# Mutating a minibinder against an acyl-CoA thioesterase

The target is an acyl-CoA thioesterase from Chloroflexota.

Target sequence: MPENQFKFYAPVKVRYNETDLQGHVNFIHYYAYFDVGLIEYMEEIRYGYETMLAEGADFLYAESHCEYKSSAKWPEVLRIYTRVAHMGRRSLRFGFKVRAESDQRLIAVGHIAAVTADKDTFEVRPIPERMRQAVERYEGA

Starting binder sequence: MRTYRVRVRAIFEDGSEEEVTKEIPIEDDDPDAIERASVRVNPEGQILVIFPGKNPGEGSVTIFNASRRPARRAELLSVELIS

Modelled complex:
Amino acid sequence: MPENQFKFYAPVKVRYNETDLQGHVNFIHYYAYFDVGLIEYMEEIRYGYETMLAEGADFLYAESHCEYKSSAKWPEVLRIYTRVAHMGRRSLRFGFKVRAESDQRLIAVGHIAAVTADKDTFEVRPIPERMRQAVERYEGA
Amino acid sequence: MRTYRVRVRAIFEDGSEEEVTKEIPIEDDDPDAIERASVRVNPEGQILVIFPGKNPGEGSVTIFNASRRPARRAELLSVELIS
Repeated sequence: MPENQFKFYAPVKVRYNETDLQGHVNFIHYYAYFDVGLIEYMEEIRYGYETMLAEGADFLYAESHCEYKSSAKWPEVLRIYTRVAHMGRRSLRFGFKVRAESDQRLIAVGHIAAVTADKDTFEVRPIPERMRQAVERYEGA
Repeated sequence: MRTYRVRVRAIFEDGSEEEVTKEIPIEDDDPDAIERASVRVNPEGQILVIFPGKNPGEGSVTIFNASRRPARRAELLSVELIS
């Protein structure tokens, strides 16, 4: 039951310039949609990206992966379901599921693997304690 | 779901090279998926490993940087099913 692991989604309206002549979204734009979901997830858990930067940390994205299940089209609204699927000492895996709002059609699934680093030196560091606590509180026990 | 070990040669603007290995999980039961795999470099110099699906709009893309610097081009060296 993958959907019952997601408590949050970010809405994204497909824009015309993201599509081909038949109105289908080019695959590269799903990567950007994942990023929208990630940033809005951080606001949802009350540990926003600006807070992370203020504490001297940033993400280094090691990898992203997306599996495309069906095409999204203009002018659909997409739901970018987002969660933290795994949290290590210095790393996070954000999981994503993309559904069309109108018919709940599964569009894509994927992840972003990130490590936390000092924002000025890029040295890998532990996940900020406030971030860890915010994620743990939100994702539950 | 199947996991493929993918080896890629990244070629940088200075002509130097790096081999990168990635293990990529793919939700795919098509035995010909390996034959369709390909590699590209996007305008930002990131490496994309692409497994097209059977139908339009299906497949997978994995994006990463070699050595945290932009690549000029990349070559697919091998794709191996490992689980």

All structures and binding effects described here are computed predictions, not measurements.

## Variant 1: E58Q/S60A

E58Q/S60A is predicted to bind better than the starting design and becomes the reference, on which further mutations are made. Binder E58 rests against target K69, whereas Q58 only grazes target Y68 and K69. Binder A60 packs against target E67, as the serine does. Elsewhere, binder K22 gains a salt bridge to target E63, and the backbone of binder D28 a hydrogen bond to target E67. These gains suggest a subtly different fit, though neither mutation can be credited alone.

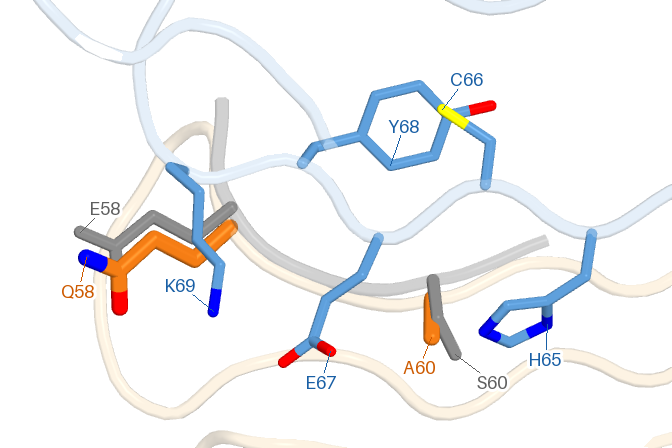
S60A and E58Q beside target H65 through K69, with old side chains gray, new ones orange and target residues blue. Only one of the repeated predictions is pictured each time, with dashes for its possible hydrogen bonds; the discussion ignores those that don't recur across predictions.

## Variant 2: I24V/L48F/I63V/R68A

I24V/L48F/I63V/R68A greatly reduces predicted binding and is dropped. In the reference, binder L48, I63 and R68 lie against target F27, Y31 and L60, respectively, while binder I24 brushes target H65. The variant cannot be placed reliably on the target. Enlarging one hydrophobic side chain while shrinking another may spoil the fit against the aromatic rings.

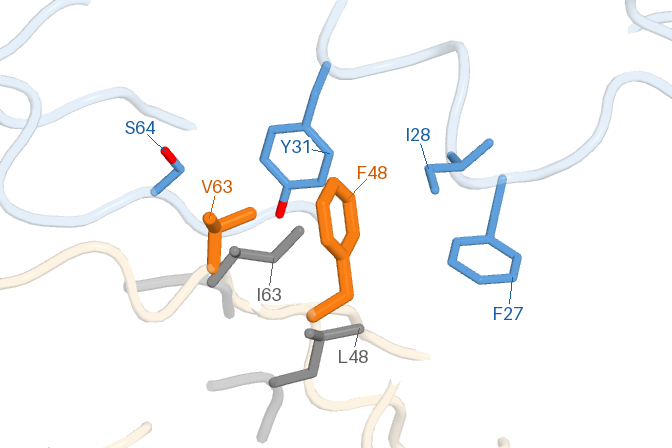
I63V and L48F with target F27, I28, Y31 and S64.

## Variant 3: G59K

With G59K, predicted binding is essentially unchanged, so the reference keeps glycine. The lysine preserves the main-chain hydrogen bond with target Y68 and adds packing against target F27 and Y68. There appears to be room for a side chain here, but extra contact need not bring a benefit.

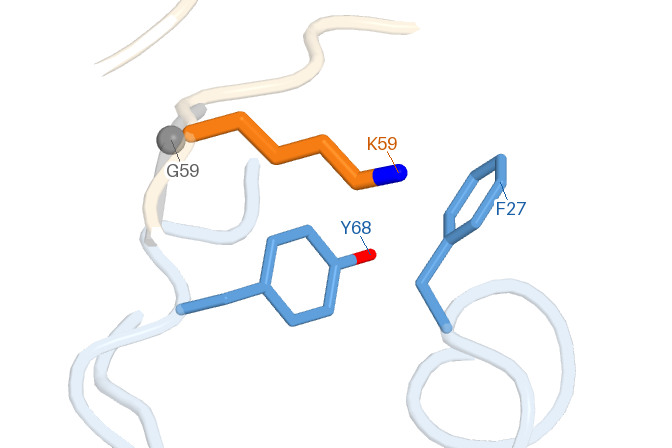
G59K beside target F27 and Y68.

## Variant 4: P25T/G59Y/V61H/I63H

P25T/G59Y/V61H/I63H is predicted to bind far worse, and the reference stands. In the reference, binder G59, V61 and I63 pair backbone to backbone with target Y68, C66 and S64, while the valine and isoleucine cover target F27, Y31 and Y68. No dependable complex emerges for the variant. Polar histidines may suit this aromatic patch poorly, although the other mutations could contribute.

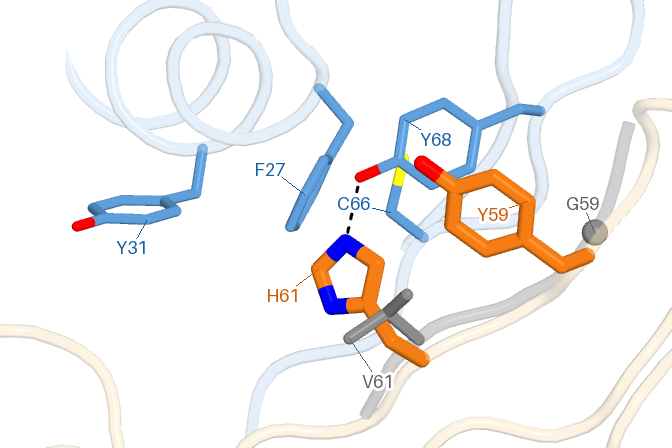
V61H and G59Y with target F27, Y31, C66 and Y68.

## Variant 5: R40A/R68F

R40A/R68F improves predicted binding, and both mutations carry forward. Binder position 40 makes no lasting target contact with either side chain. At binder position 68, arginine lies against target L60, whereas phenylalanine reaches target A62 as well. A nonpolar ring plausibly suits this hydrophobic spot better than a charged group, but R68F is not tested alone.

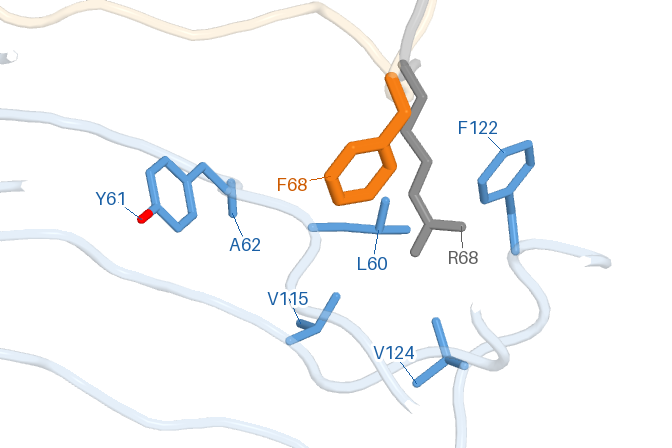
R68F with target L60, Y61, A62, V115, F122 and V124.

## Variant 6: E27P/F64Y

E27P/F64Y is predicted to diminish binding and is set aside. Binder E27 forms a salt bridge with target K69 and a backbone hydrogen bond to target E67. Proline, lacking both charge and an amide hydrogen, merely rests against E67, and binder D28 loses its backbone bond to that residue too. These losses seem to outweigh the closer packing of binder Y64 against target E63 and a new hydrogen bond from binder N65 to the target Y61 backbone.

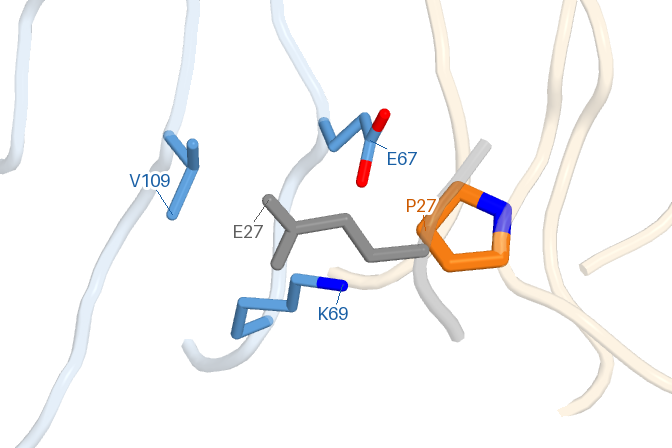
E27P near target E67, K69 and V109.

## Variant 7: P25T/D29L

P25T/D29L leaves predicted binding about the same and is not adopted. The backbone hydrogen bond between binder P25 and target H65 gives way to a glancing contact. Binder L29 just reaches target E67, where the aspartate has no stable partner. Either both changes matter little or they offset each other.

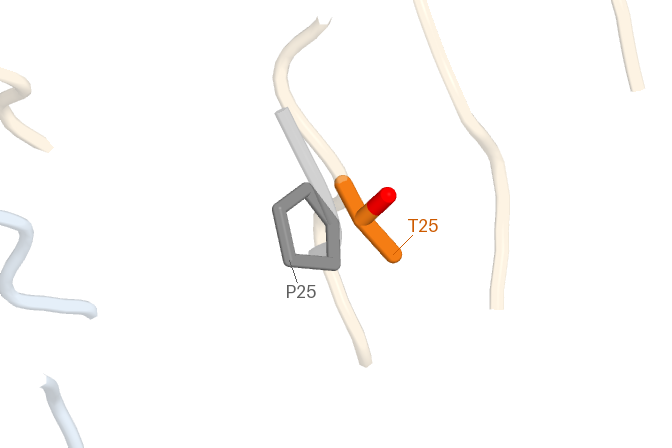
Close-up of P25T on the binder.

## Variant 8: A60E/T62L

Predicted binding is sharply reduced by A60E/T62L, so the reference stays. Binder A60 sits against target E67, and binder T62 touches target E63 and hydrogen-bonds to target H65. The variant has no trustworthy bound arrangement to inspect, but glutamate might repel target E67, and leucine lacks threonine's hydrogen-bonding hydroxyl.

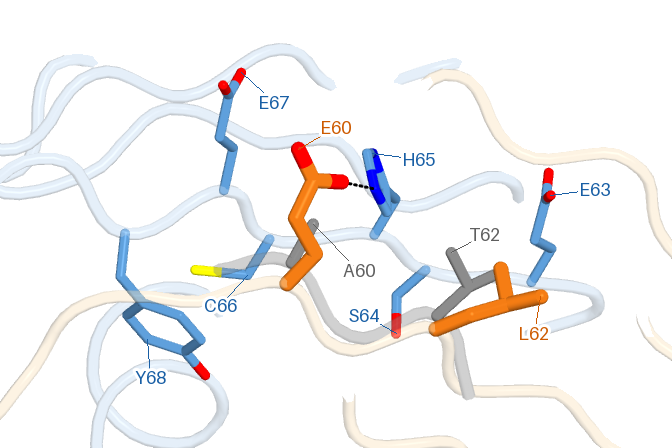
A60E and T62L along target E63 through Y68.

## Variant 9: P25H

P25H is predicted to boost binding and enters the reference. Both proline and histidine hydrogen-bond to target H65 through their backbone, so the contacts do not explain the gain.

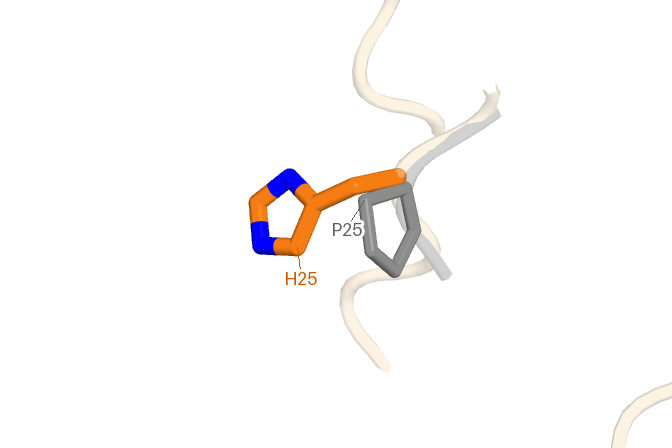
Close-up of P25H on the binder.

## Variant 10: I11V/A60S

I11V/A60S is predicted to bind worse and is discarded. Binder position 11 has no persistent target contact before or after, and binder S60 meets target E67 as alanine does. Together with variant 1, this hints that alanine is preferable, perhaps because a hydroxyl is costly to bury. An indirect effect of I11V remains possible.

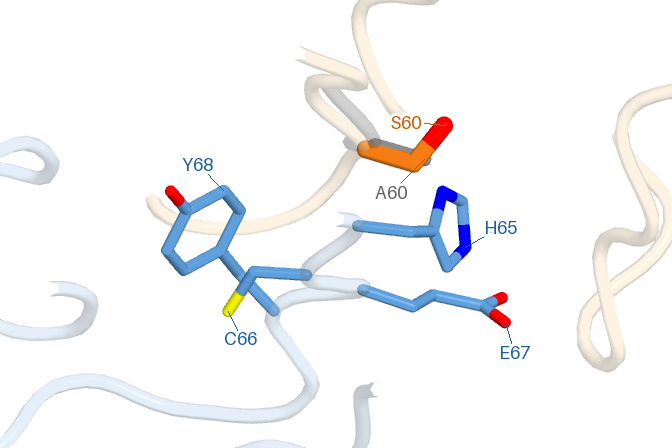
A60S beside target H65, C66, E67 and Y68.

## Variant 11: H25S/I26V

H25S/I26V reduces predicted binding, leaving the reference in place. Binder S25 retains the backbone bond to target H65, but the shorter V26 gives up most of isoleucine's packing against target E67. That looser fit may matter, as may the removal of histidine.

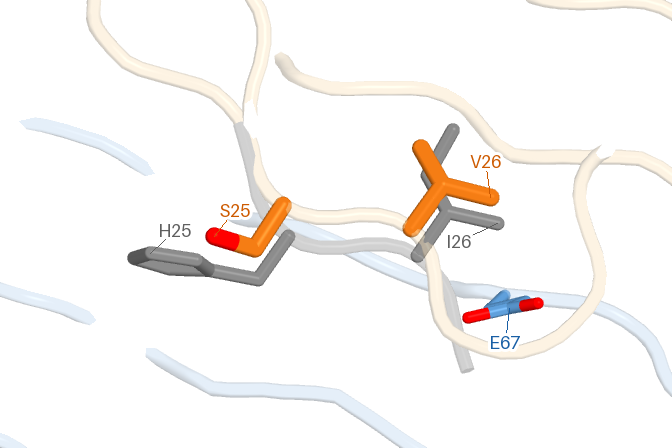
H25S and I26V with target E67.

## Variant 12: I26R/G57W/G59V/T62L

I26R/G57W/G59V/T62L is predicted to diminish binding severely and is not kept. In the reference, binder I26 meets target E67, binder G57 and G59 lie by target Y68, and binder T62 bonds to target H65. The variant's position on the target is uncertain. T62L, shared with variant 8, is a suspect, though replacing the glycines could also strain the backbone.

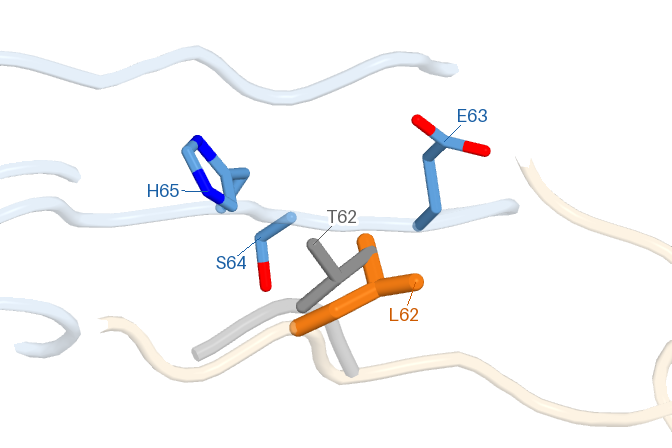
T62L beside target E63, S64 and H65.

## Variant 13: E27D/D28S/A60L/V61M

For E27D/D28S/A60L/V61M, predicted binding is much reduced, and the reference holds. Binder positions 27 and 28 keep their backbone bonds to target E67 but lose their salt bridges to target K69. Binder L60 spreads onto target H65, while binder M61 trades packing against target Y68 for Y31. The bond from binder H25 to target H65 and the packing of binder I26 against target E67 also disappear. Lost charge pairing and added bulk are both plausible causes.

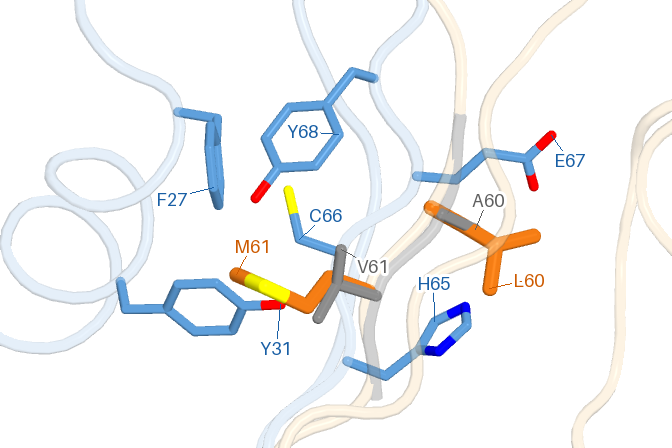
V61M and A60L with target F27, Y31 and H65 through Y68.

## Variant 14: T21V/H25P/D30N/L81R

T21V/H25P/D30N/L81R is predicted to bind better and becomes the reference. Binder positions 21, 30 and 81 make no sustained target contact in either design. The restored P25 keeps the backbone bond to target H65 and now lies against target H111. Binder K22 gains a hydrogen bond to the target A62 backbone, and binder F64 settles against target E63. Since histidine outperforms proline in variant 9, the gain may come indirectly from the accompanying mutations.

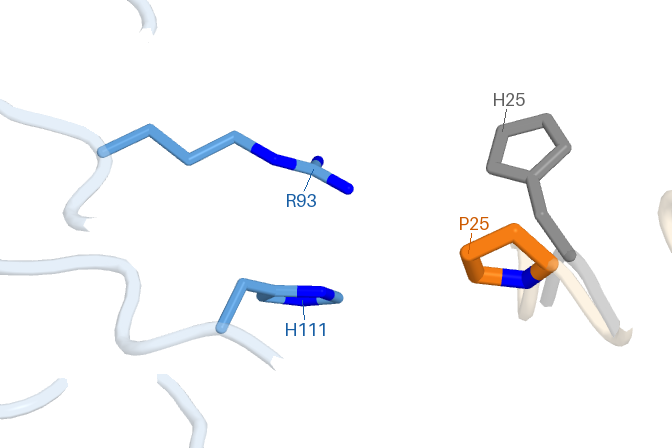
H25P near target R93 and H111.

## Variant 15: I24T/F64L

I24T/F64L strongly reduces predicted binding and is dropped. Binder I24 only skims target H65, whereas T24 hydrogen-bonds to target E63 and H111. Binder L64 still touches target E63, binder I26 reaches target H65, and binder N65 gains bonds to the backbone of target Y61 and A62. However, binder K22 loses its links to target A62 and E63, and binder P25 its bond to target H65. The new interactions may displace more valuable ones.

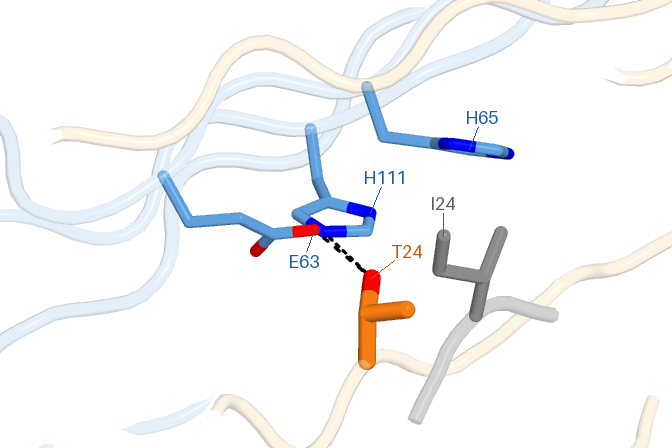
I24T with target E63, H65 and H111.

## Variant 16: D28W

D28W is predicted to bind far worse, so the aspartate stays. Tryptophan retains the backbone bond to target E67 and lies across target E67, Y68 and K69. It forfeits the salt bridge to K69, however, and binder K22 loses its bond to target A62. Pairing with the lysine appears to be worth more than broad packing, even with the negative target E67 nearby.

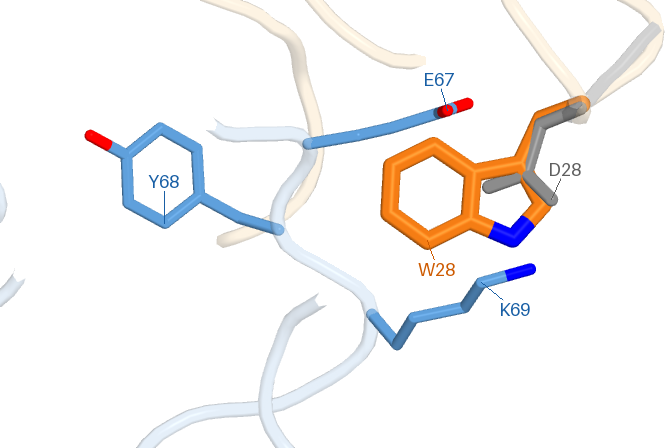
D28W beside target E67, Y68 and K69.

## Variant 17: Q58R/V61N

Q58R/V61N brings a large reduction in predicted binding and is not carried forward. Unlike the lightly touching glutamine, binder R58 bonds to the target Y68 backbone, but it puts positive charge beside target K69. Binder E27 loses its salt bridge to that lysine, and binder P25 its packing against target H111. Binder N61 adds hydrogen bonds to target Y31 and Y68 but abandons valine's contact with target F27. Repulsion and poorer hydrophobic cover could each contribute.

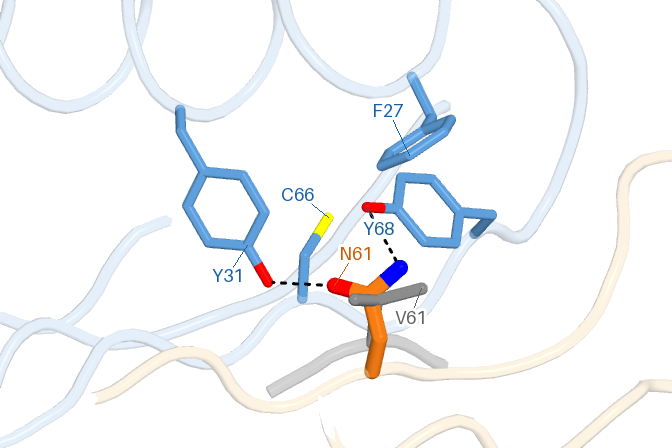
V61N with target F27, Y31, C66 and Y68.

## The final design

Variant 14 is the best overall and is predicted to bind far better than the start. It carries T21V/D30N/R40A/E58Q/S60A/R68F/L81R, with position 25 back at proline.

Final binder sequence: MRTYRVRVRAIFEDGSEEEVVKEIPIEDDNPDAIERASVAVNPEGQILVIFPGKNPGQGAVTIFNASFRPARRAELLSVERIS

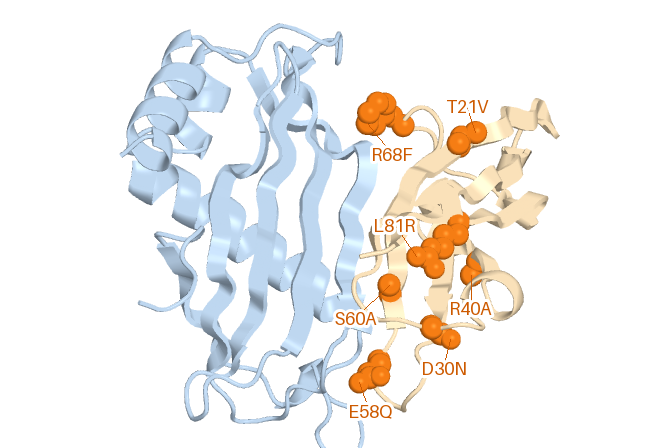
The final complex, with the target pale blue, the binder pale orange and side chains that differ from the start as orange spheres.

## What this target wants from a binder

The predictions favor a binder strand whose positions 59, 61 and 63 pair with the backbone of target Y68, C66 and S64. On one face, branched hydrophobic residues, binder V61 and I63, cover target F27, Y31 and Y68 with help from binder L48. On the other, a small alanine at binder position 60 suits target E67, and threonine at 62 offers a hydrogen bond to target H65. Binder position 59 accepts glycine or lysine.

Around this strand, the favored designs pair acidic binder residues 27 and 28 with target K69, pair binder K22 with target E63, and place binder F68 against target L60, Y61 and A62. The preference at binder position 25 may depend on context.

The predictions argue against losing those salt bridges, adding positive charge beside target K69, putting polar side chains at binder 61 or 63, and enlarging binder 60 or 62. Most of these lessons are inferred from combined mutations, with the case for keeping binder D28 the most direct.